Nanobody design against a Microbacterium RelE family toxin

The target was a RelE family toxin of a type II toxin-antitoxin system from an unclassified Microbacterium, possibly one domain of the protein. Its site comprised a strand surface (L52, L63, Y65, E67, I73, V75, R76, R78), loop residues (A8, L45, L46, D48, F49) and helical residues (S10, R13, A83, Y84).

Target sequence: MNWVTSFADSAWRDFDGLPPKIAQAIVEFTVHTLPENPLRMSKPLLEDFEGLQSARRGDYRVLFYLEEPNQLIVVRARHRRDAYRPPAPGMN

Starting nanobody sequence: EVQLVESGGGLVQTGDSLRLSCAASGSVDDIIVRAWFRQAPGKQRELVARVLVGGSISYADFAKVRFTISRDTAKQTVYLQMSSLRPEDTAVYYCAVLLFDRAYWGQGTQVTVSS

The predicted pose of the binder on its target:
């Protein structure tokens, strides 16, 4: 269980768009906590796209996959996009 | 916000090769998965091959030996090279991409393999 975290370019671009303290918290989670038991701490993203996992850190979702022998690769980190404040009608 | 254009399908004979293409445009920098699926008449859609944004490639068991997925980053195009085609490979082949939790699908291209 010696998963080593790395970040795809897409994840780095996502971090650039986050508040610095949020980005720091997500990086710490993915580097120190998530590797301890990544499949227990996540769930499959979509059935059609097996292998991609989604883990939650606060209001953010972190997408990653595992690659042998021991790589944990973060590909996305974004707000859940859940509507905690719905947009005005017609702003779809 | 991604548009997909598939091409390369057709009628071929058992043992032939065929290359499918899928060109993507729009928000292509946000794509995290590019994939090929297929659906034979009366069957469920099934994954054929996919490539993740980190470069990792995965194949369905039936495709591991005979099919190859590849990409041309400059053209934002993903290919499926199919070799040693069999009648069982007859299906509509779909290109798909995943951005966040939203997938975009092409309209599909028919591949028909005759005996």
């Amino acid at each position: 269980m010696n998963w080593v975290t790395s970040f795809a370019d897409s994840a780095w671009r996502d971090f650039d768009g986050l508040p610095p303290k949020i980005a720091q918290a997500i990086v710490e989670f993915t580097v120190h906590t998530l590797p301890e038991n990544p499949l227990r701490m996540s769930k499959p993203l979509l059935e059609d796209f097996e292998g991609l996992q989604s883990a939650r850190r606060g209001d953010y979702r972190v997408l990653f996959y595992l690659e042998e022998p021991n790589q944990l690769i973060v590909v996305r980190a974004r707000h859940r996009r859940d509507a905690y404040r719905p947009p005005a009608p017609g702003m779809n | 916000e991604v548009q997909l254009v598939e091409s390369g399908g057709g009628l071929v004979q058992t043992g032939d090769s065929l290359r499918l293409s899928c060109a993507a445009s729009g928000s292509v920098d946000d794509i995290i998965v590019r994939a090929w699926f297929r659906q034979a008449p009366g069957k469920q859609r099934e994954l054929v091959a996919r490539v993740l944004v980190g470069g990792s490639i995965s194949y369905a068991d039936f495709a591991k030996v005979r099919f190859t997925i590849s990409r041309d980053t400059a053209k934002q195009t993903v290919y499926l090279q199919m070799s040693s085609l069999r009648p069982e490979d007859t299906a509509v082949y779909y290109c798909a991409v995943l951005l966040f939790d939203r997938a975009y699908w092409g309209q599909g291209t028919q591949v028909t393999v005759s005996s």

All structures and effects described here came from a predictive model, and real binding may differ. Numbering runs sequentially along each chain and follows no antibody scheme. Every replacement was in the nanobody, and each step was compared with the parent sequence, meaning the best design up to that point.

Step 1 combined D29S and V33I in CDR1, G55K in CDR2 and A96G in CDR3. D29 had made a backbone hydrogen bond to target R13, V33 had packed against target F49, A96 had grazed that ring, and G55 had no stable contact. The set was predicted to impair binding. The variant could not be placed reliably on the toxin, and no single replacement could be blamed.

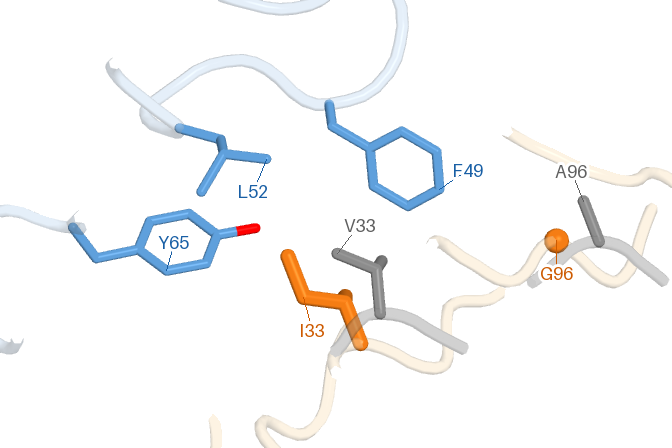
V33I and A96G near target F49, L52 and Y65, with old side chains in gray, new ones in orange and target residues in blue. Here and below, any dashes link polar atoms that lie close in one sampled model; only those that persist from model to model count as bonds in the text.

Step 2 paired I32Y with S56D. I32 had rested on target V75 and R76, while S56 had lightly touched target E67. The result was a poorer predicted binder with an uncertain pose. Tyrosine may have fitted badly in the isoleucine's place, or aspartate may have been repelled by E67.

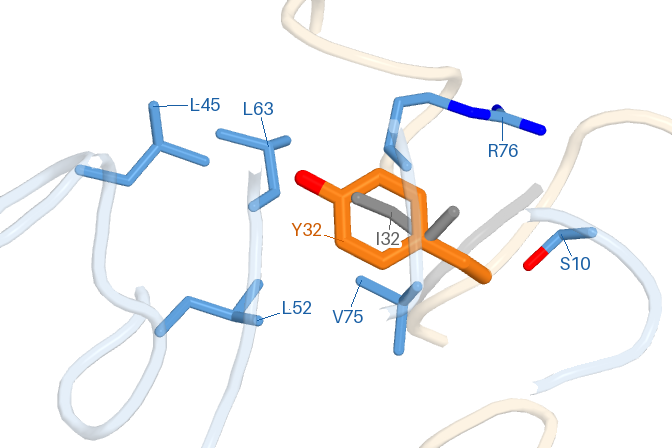
I32Y laid onto the parent's pose, near target L63, V75 and R76.

In step 3, V33P alone changed the valine that sat against target F49. This was predicted to impair binding severely, and no dependable pose emerged. Proline lacks a backbone NH and restricts the chain, so it probably distorted this part of CDR1.

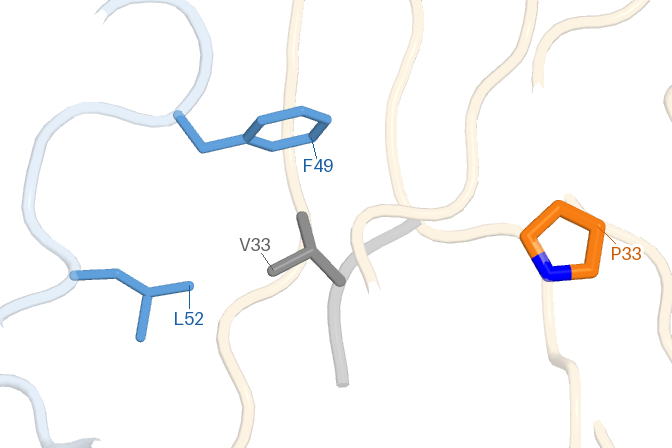
V33P laid onto the parent's pose, beside target F49 and L52.

Step 4 introduced A35M and V53Y. A35 had only brushed target F49, and V53 had done the same at target A8 and S10. The variant was a much poorer predicted binder, without a trustworthy pose. Both replacements added bulk, and a light contact need not mean there is room to grow.

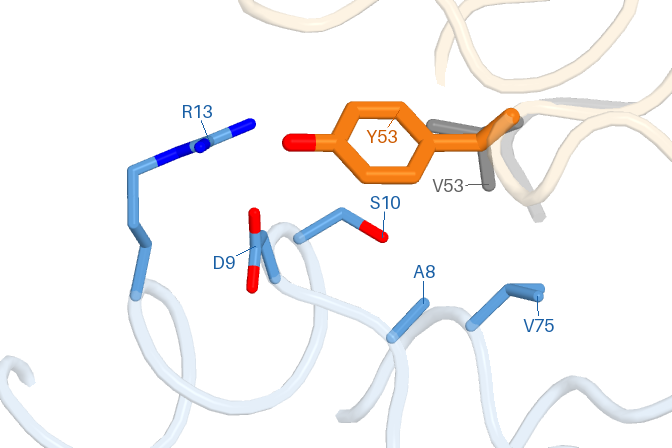
V53Y laid onto the parent's pose, near target A8, S10 and V75.

I32L and R50Y made up step 5. I32 had packed against target V75 and R76, whereas R50 in CDR2 had no consistent partner. Together they were predicted to impair binding greatly. With the pose unresolved, the altered branching at 32 and the lost positive charge at 50 both remained possible causes.

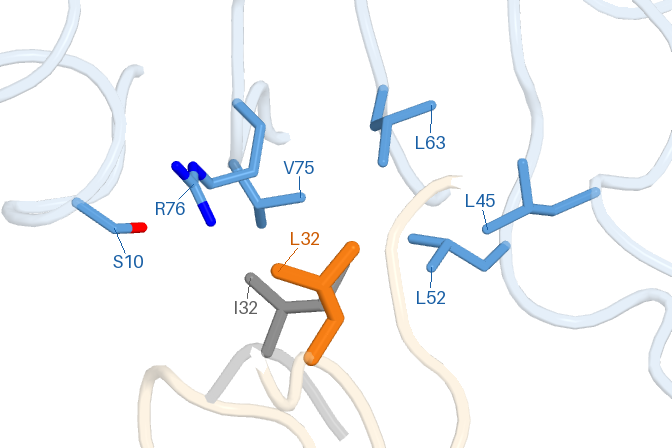
I32L near target L63, V75 and R76.

Step 6 tested A35V, at the edge of target F49, with R50H, where the arginine had no lasting contact. This gave a far poorer predicted binder that could not be placed with confidence. It shared two features with earlier losses, a larger residue at 35 and removal of R50, but isolated neither.

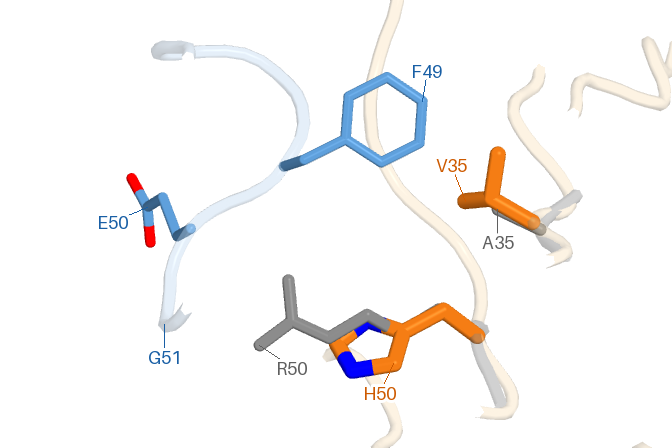
R50H and A35V laid onto the parent's pose, near target F49, E50 and G51.

Step 7 brought together I32L, S56T, F100S and D101H. I32 had lain on target V75 and R76, and S56 just reached target E67. In CDR3, F100 had packed against target L63, R76 and R78, and D101 against target L45. The combination was predicted to impair binding, and its pose was uncertain. Serine could hardly cover the surface that a phenyl ring had, though the other replacements may have contributed.

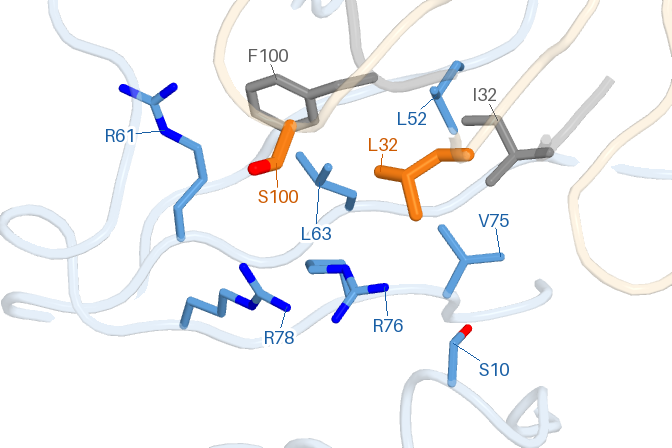
F100S and I32L near target L63, V75, R76 and R78.

Step 8 comprised V33G, G55K, L98H and L99Y. V33 had touched target F49, L98 had packed against target F49 and L52, L99 had made a backbone hydrogen bond to target R76, and G55 had no regular partner. A poorer predicted binder resulted, with no reliable pose. Removing two aliphatic side chains from around F49 plausibly weakened the hydrophobic contact there.

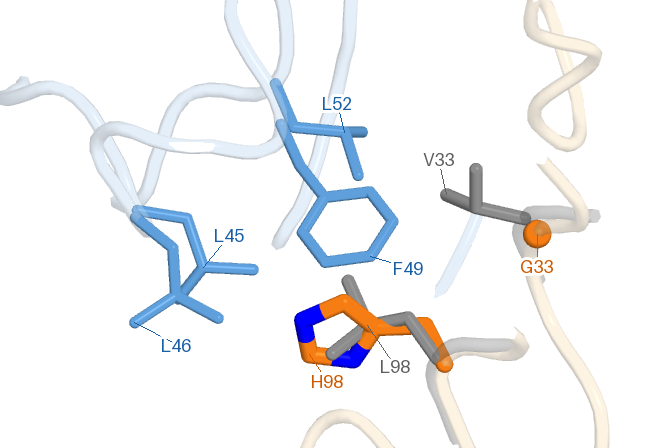
L98H and V33G laid onto the parent's pose, near target L46, F49 and L52.

Step 9 was F100Y, which added a hydroxyl to the ring lying on target L63, R76 and R78. Predicted binding was essentially unchanged, and the parent sequence was kept. Tyrosine held both arginine contacts but lost L63, while nanobody L52 gained target I73. Either ring seemed able to lie against the arginines.

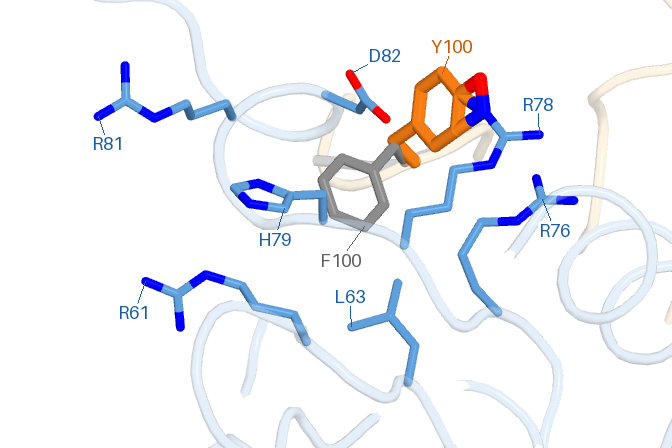
F100Y among target L63, R76 and R78.

G54S and L98Y followed in step 10. G54 had no stable contact, and L98 had sat against target F49 and L52. The pair was predicted to impair binding and left the pose in doubt. Tyrosine may have been too large for the space at 98, although G54S was not tested separately.

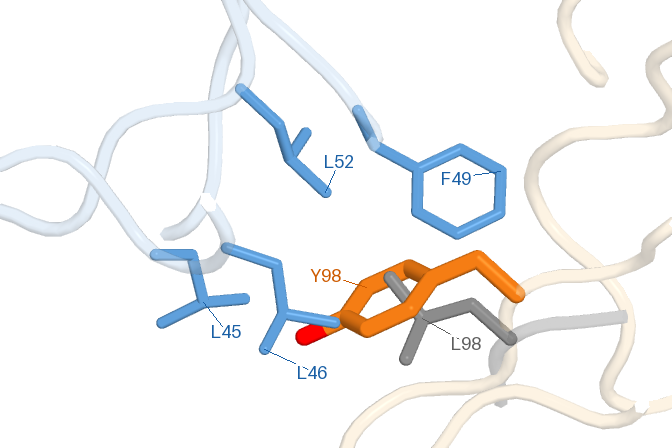
L98Y near target L45, L46, F49 and L52.

Step 11 made the single replacement L99M, where the backbone had hydrogen bonded to target R76. The variant was about as good a predicted binder as the parent sequence, which stayed in place. Methionine made no persistent contact, suggesting that this position contributed little.

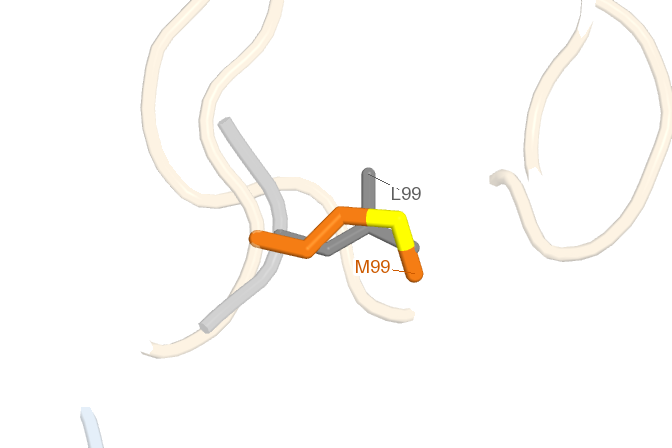
L99M, with no target residue close enough to be drawn.

Step 12 joined D30E to L52I. D30 had formed a backbone hydrogen bond to target R76 and a salt bridge with target R78, and nanobody L52 had packed against target Y65. These were predicted to improve binding, and the variant became the parent sequence. E30 touched target S10 and formed salt bridges with target R13 and R76, while I52 kept Y65 and added target I73. Glutamate's longer reach and isoleucine's different shape could each have helped.

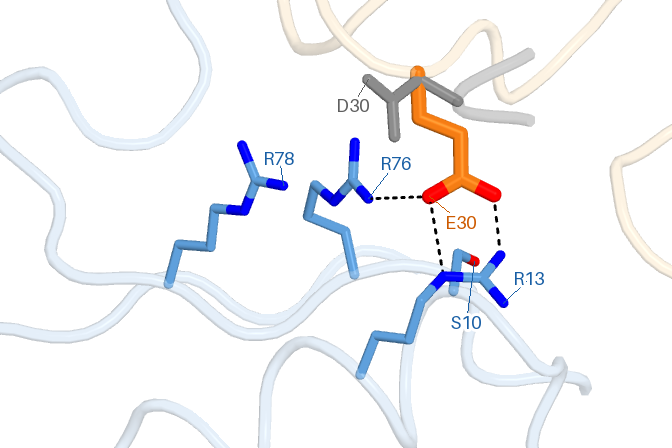
D30E among target S10, R13, R76 and R78.

Step 13 tried R50K with L99H. In the new parent sequence, R50 packed against target Y65 and formed a salt bridge with target E67, while L99 grazed target R76. The variant was a poorer predicted binder. Its pose shifted, with K50 hydrogen bonding to the backbone of target E50 and H99 finding no partner. Nanobody V33, S56 and L98 lost target Y65, E67 and L52 respectively, though L98 gained target L45. Charge alone seemed insufficient at 50, perhaps because arginine's flat guanidinium group could engage both a ring and a carboxylate.

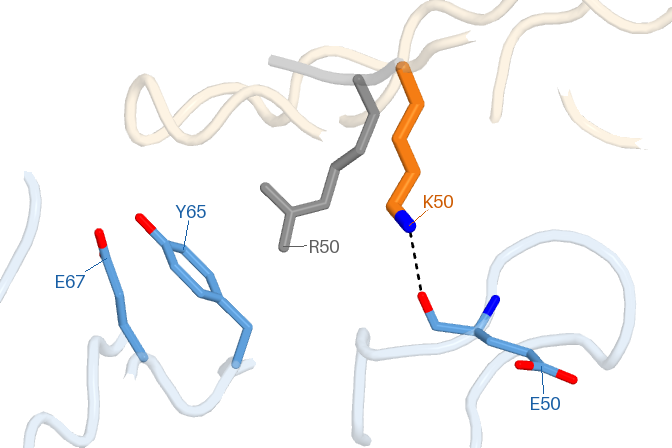
R50K near target E50, Y65 and E67.

In step 14, L98V shortened the side chain packed against target F49 and L52. It was predicted to improve binding greatly and was carried forward. V98 contacted target L46 and F49. Nanobody D29 took over the salt bridge to target R76 from E30, and D101 left target L45. The smaller, beta-branched residue may have let CDR3 settle better against the hydrophobic patch, consistent with the losses when histidine or tyrosine was present.

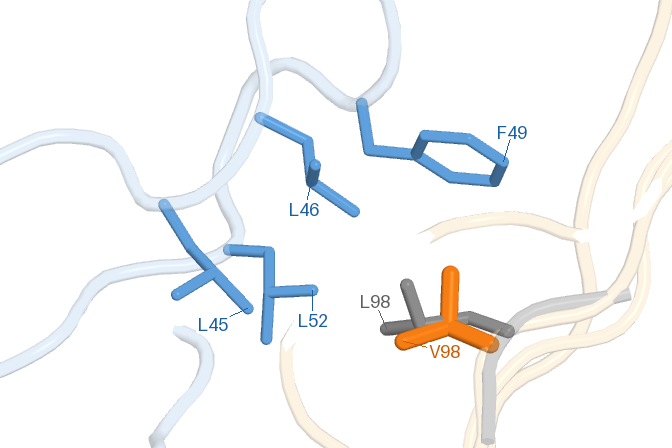
L98V near target L45, L46, F49 and L52.

Step 15 combined G54E, S56N, L99N and F100Y. G54 had no firm contact, S56 had hydrogen bonded to target E67, and the L99 backbone to target R76. F100 had covered target L63, R76, R78 and A83. The set was predicted to impair binding. E54 lay close to the like charge of target D9, N56 traded its hydrogen bond for packing on target I73, N99 had no steady partner, and Y100 lost R76. Salt bridges to R76 and R78 passed from nanobody D29 to E30. Repulsion at 54 and the lost bond at 56 were plausible causes, as F100Y alone had been neutral earlier.

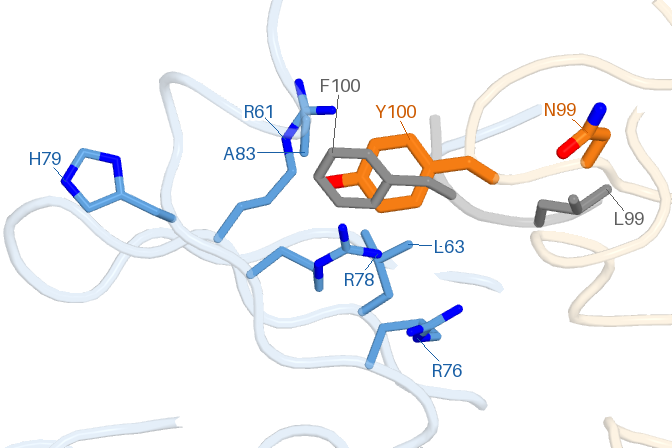
F100Y and L99N near target L63, R76, R78 and A83.

Step 16 consisted of V33M and V98F. V33 had packed against target F49 and Y65, and V98 against target L46 and F49. The outcome was a much poorer predicted binder with no credible pose. Two larger side chains probably crowded F49.

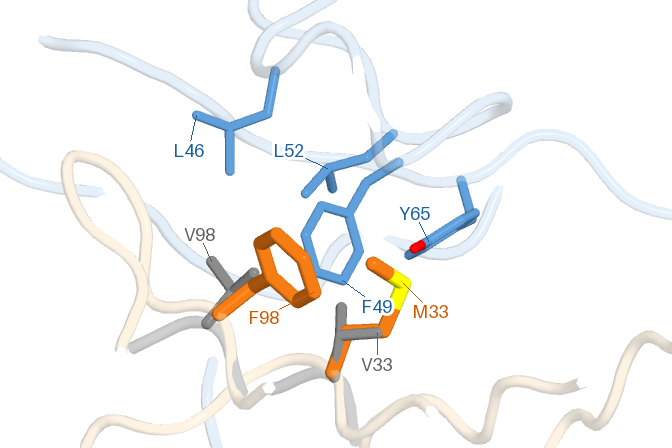
V98F and V33M laid onto the parent's pose, near target L46, F49 and Y65.

Step 17 paired D101K with A103L in CDR3. D101 had formed a salt bridge with target R61, and A103 had rested on target F49. They were predicted to impair binding severely, and the pose became unreliable. Reversing the charge beside R61, adding bulk at F49, or both could account for this.

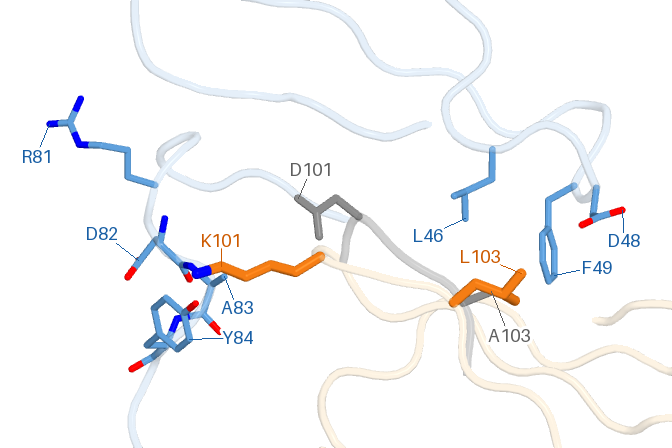
D101K and A103L near target D48, F49, A83 and Y84.

Step 18 introduced V28T, V33T, G54N and L99V. V28 and G54 had no stable contacts, V33 had packed against target F49 and Y65, and the L99 backbone had bonded to target R76. The variant was a better predicted binder and became the parent sequence. T33 kept both ring contacts and added a hydrogen bond to Y65, N54 packed against target A8, and T28 and V99 had no steady partners. Nanobody V98 reached target L52, and E30 took the R76 and R78 salt bridges from D29. Threonine offered a hydroxyl while keeping valine's shape, which may have helped, but no replacement was isolated.

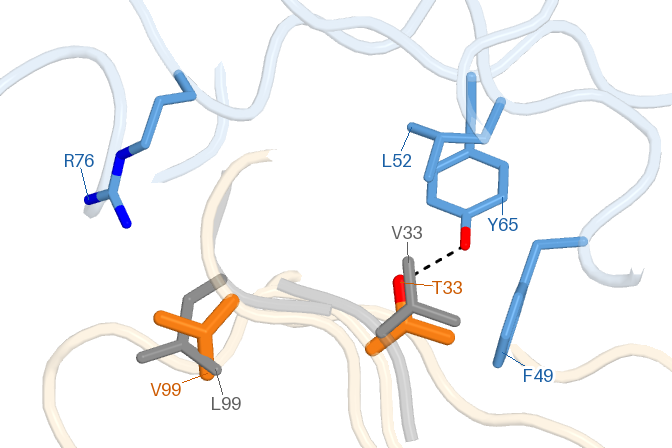
V33T and L99V near target F49, L52, Y65 and R76.

The best design overall came from step 18 and carried V28T, D30E, V33T, L52I, G54N, L98V and L99V. It was a far better predicted binder than the starting nanobody, and its interface was modelled with confidence.

Final sequence: EVQLVESGGGLVQTGDSLRLSCAASGSTDEIITRAWFRQAPGKQRELVARVIVNGSISYADFAKVRFTISRDTAKQTVYLQMSSLRPEDTAVYYCAVVVFDRAYWGQGTQVTVSS

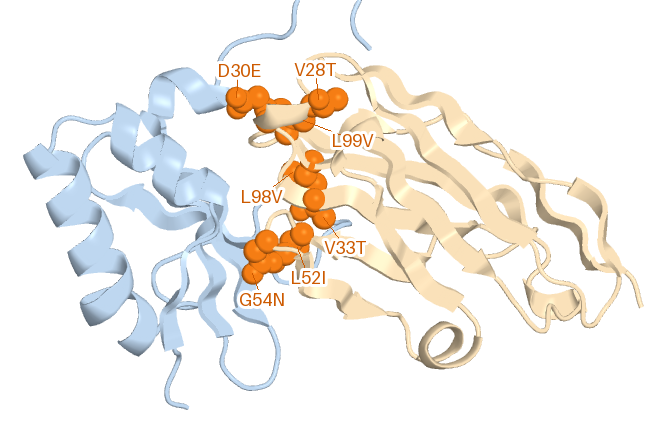
The final complex, with the target in pale blue, the nanobody in pale orange and side chains that differ from the start as orange spheres.

The predictions favored compact side chains around target F49: valine at nanobody position 98, the only replacement that gave a gain on its own, threonine or valine at 33, and alanine at 35 and 103. Framework F37 also packed there, and framework R45 paired with target D48. On the strands, they favored nanobody I32 against V75, I52 against Y65 and I73, and R50 and S56 facing E67. Target R76 and R78 were best served by an acidic residue at 30 and an aromatic ring at 100, while position 99 appeared fairly tolerant.

The predictions disfavored proline at 33 and, on evidence from combined replacements only, added bulk around F49, loss of R50, an acidic residue at 54 or 56, and lysine at 101.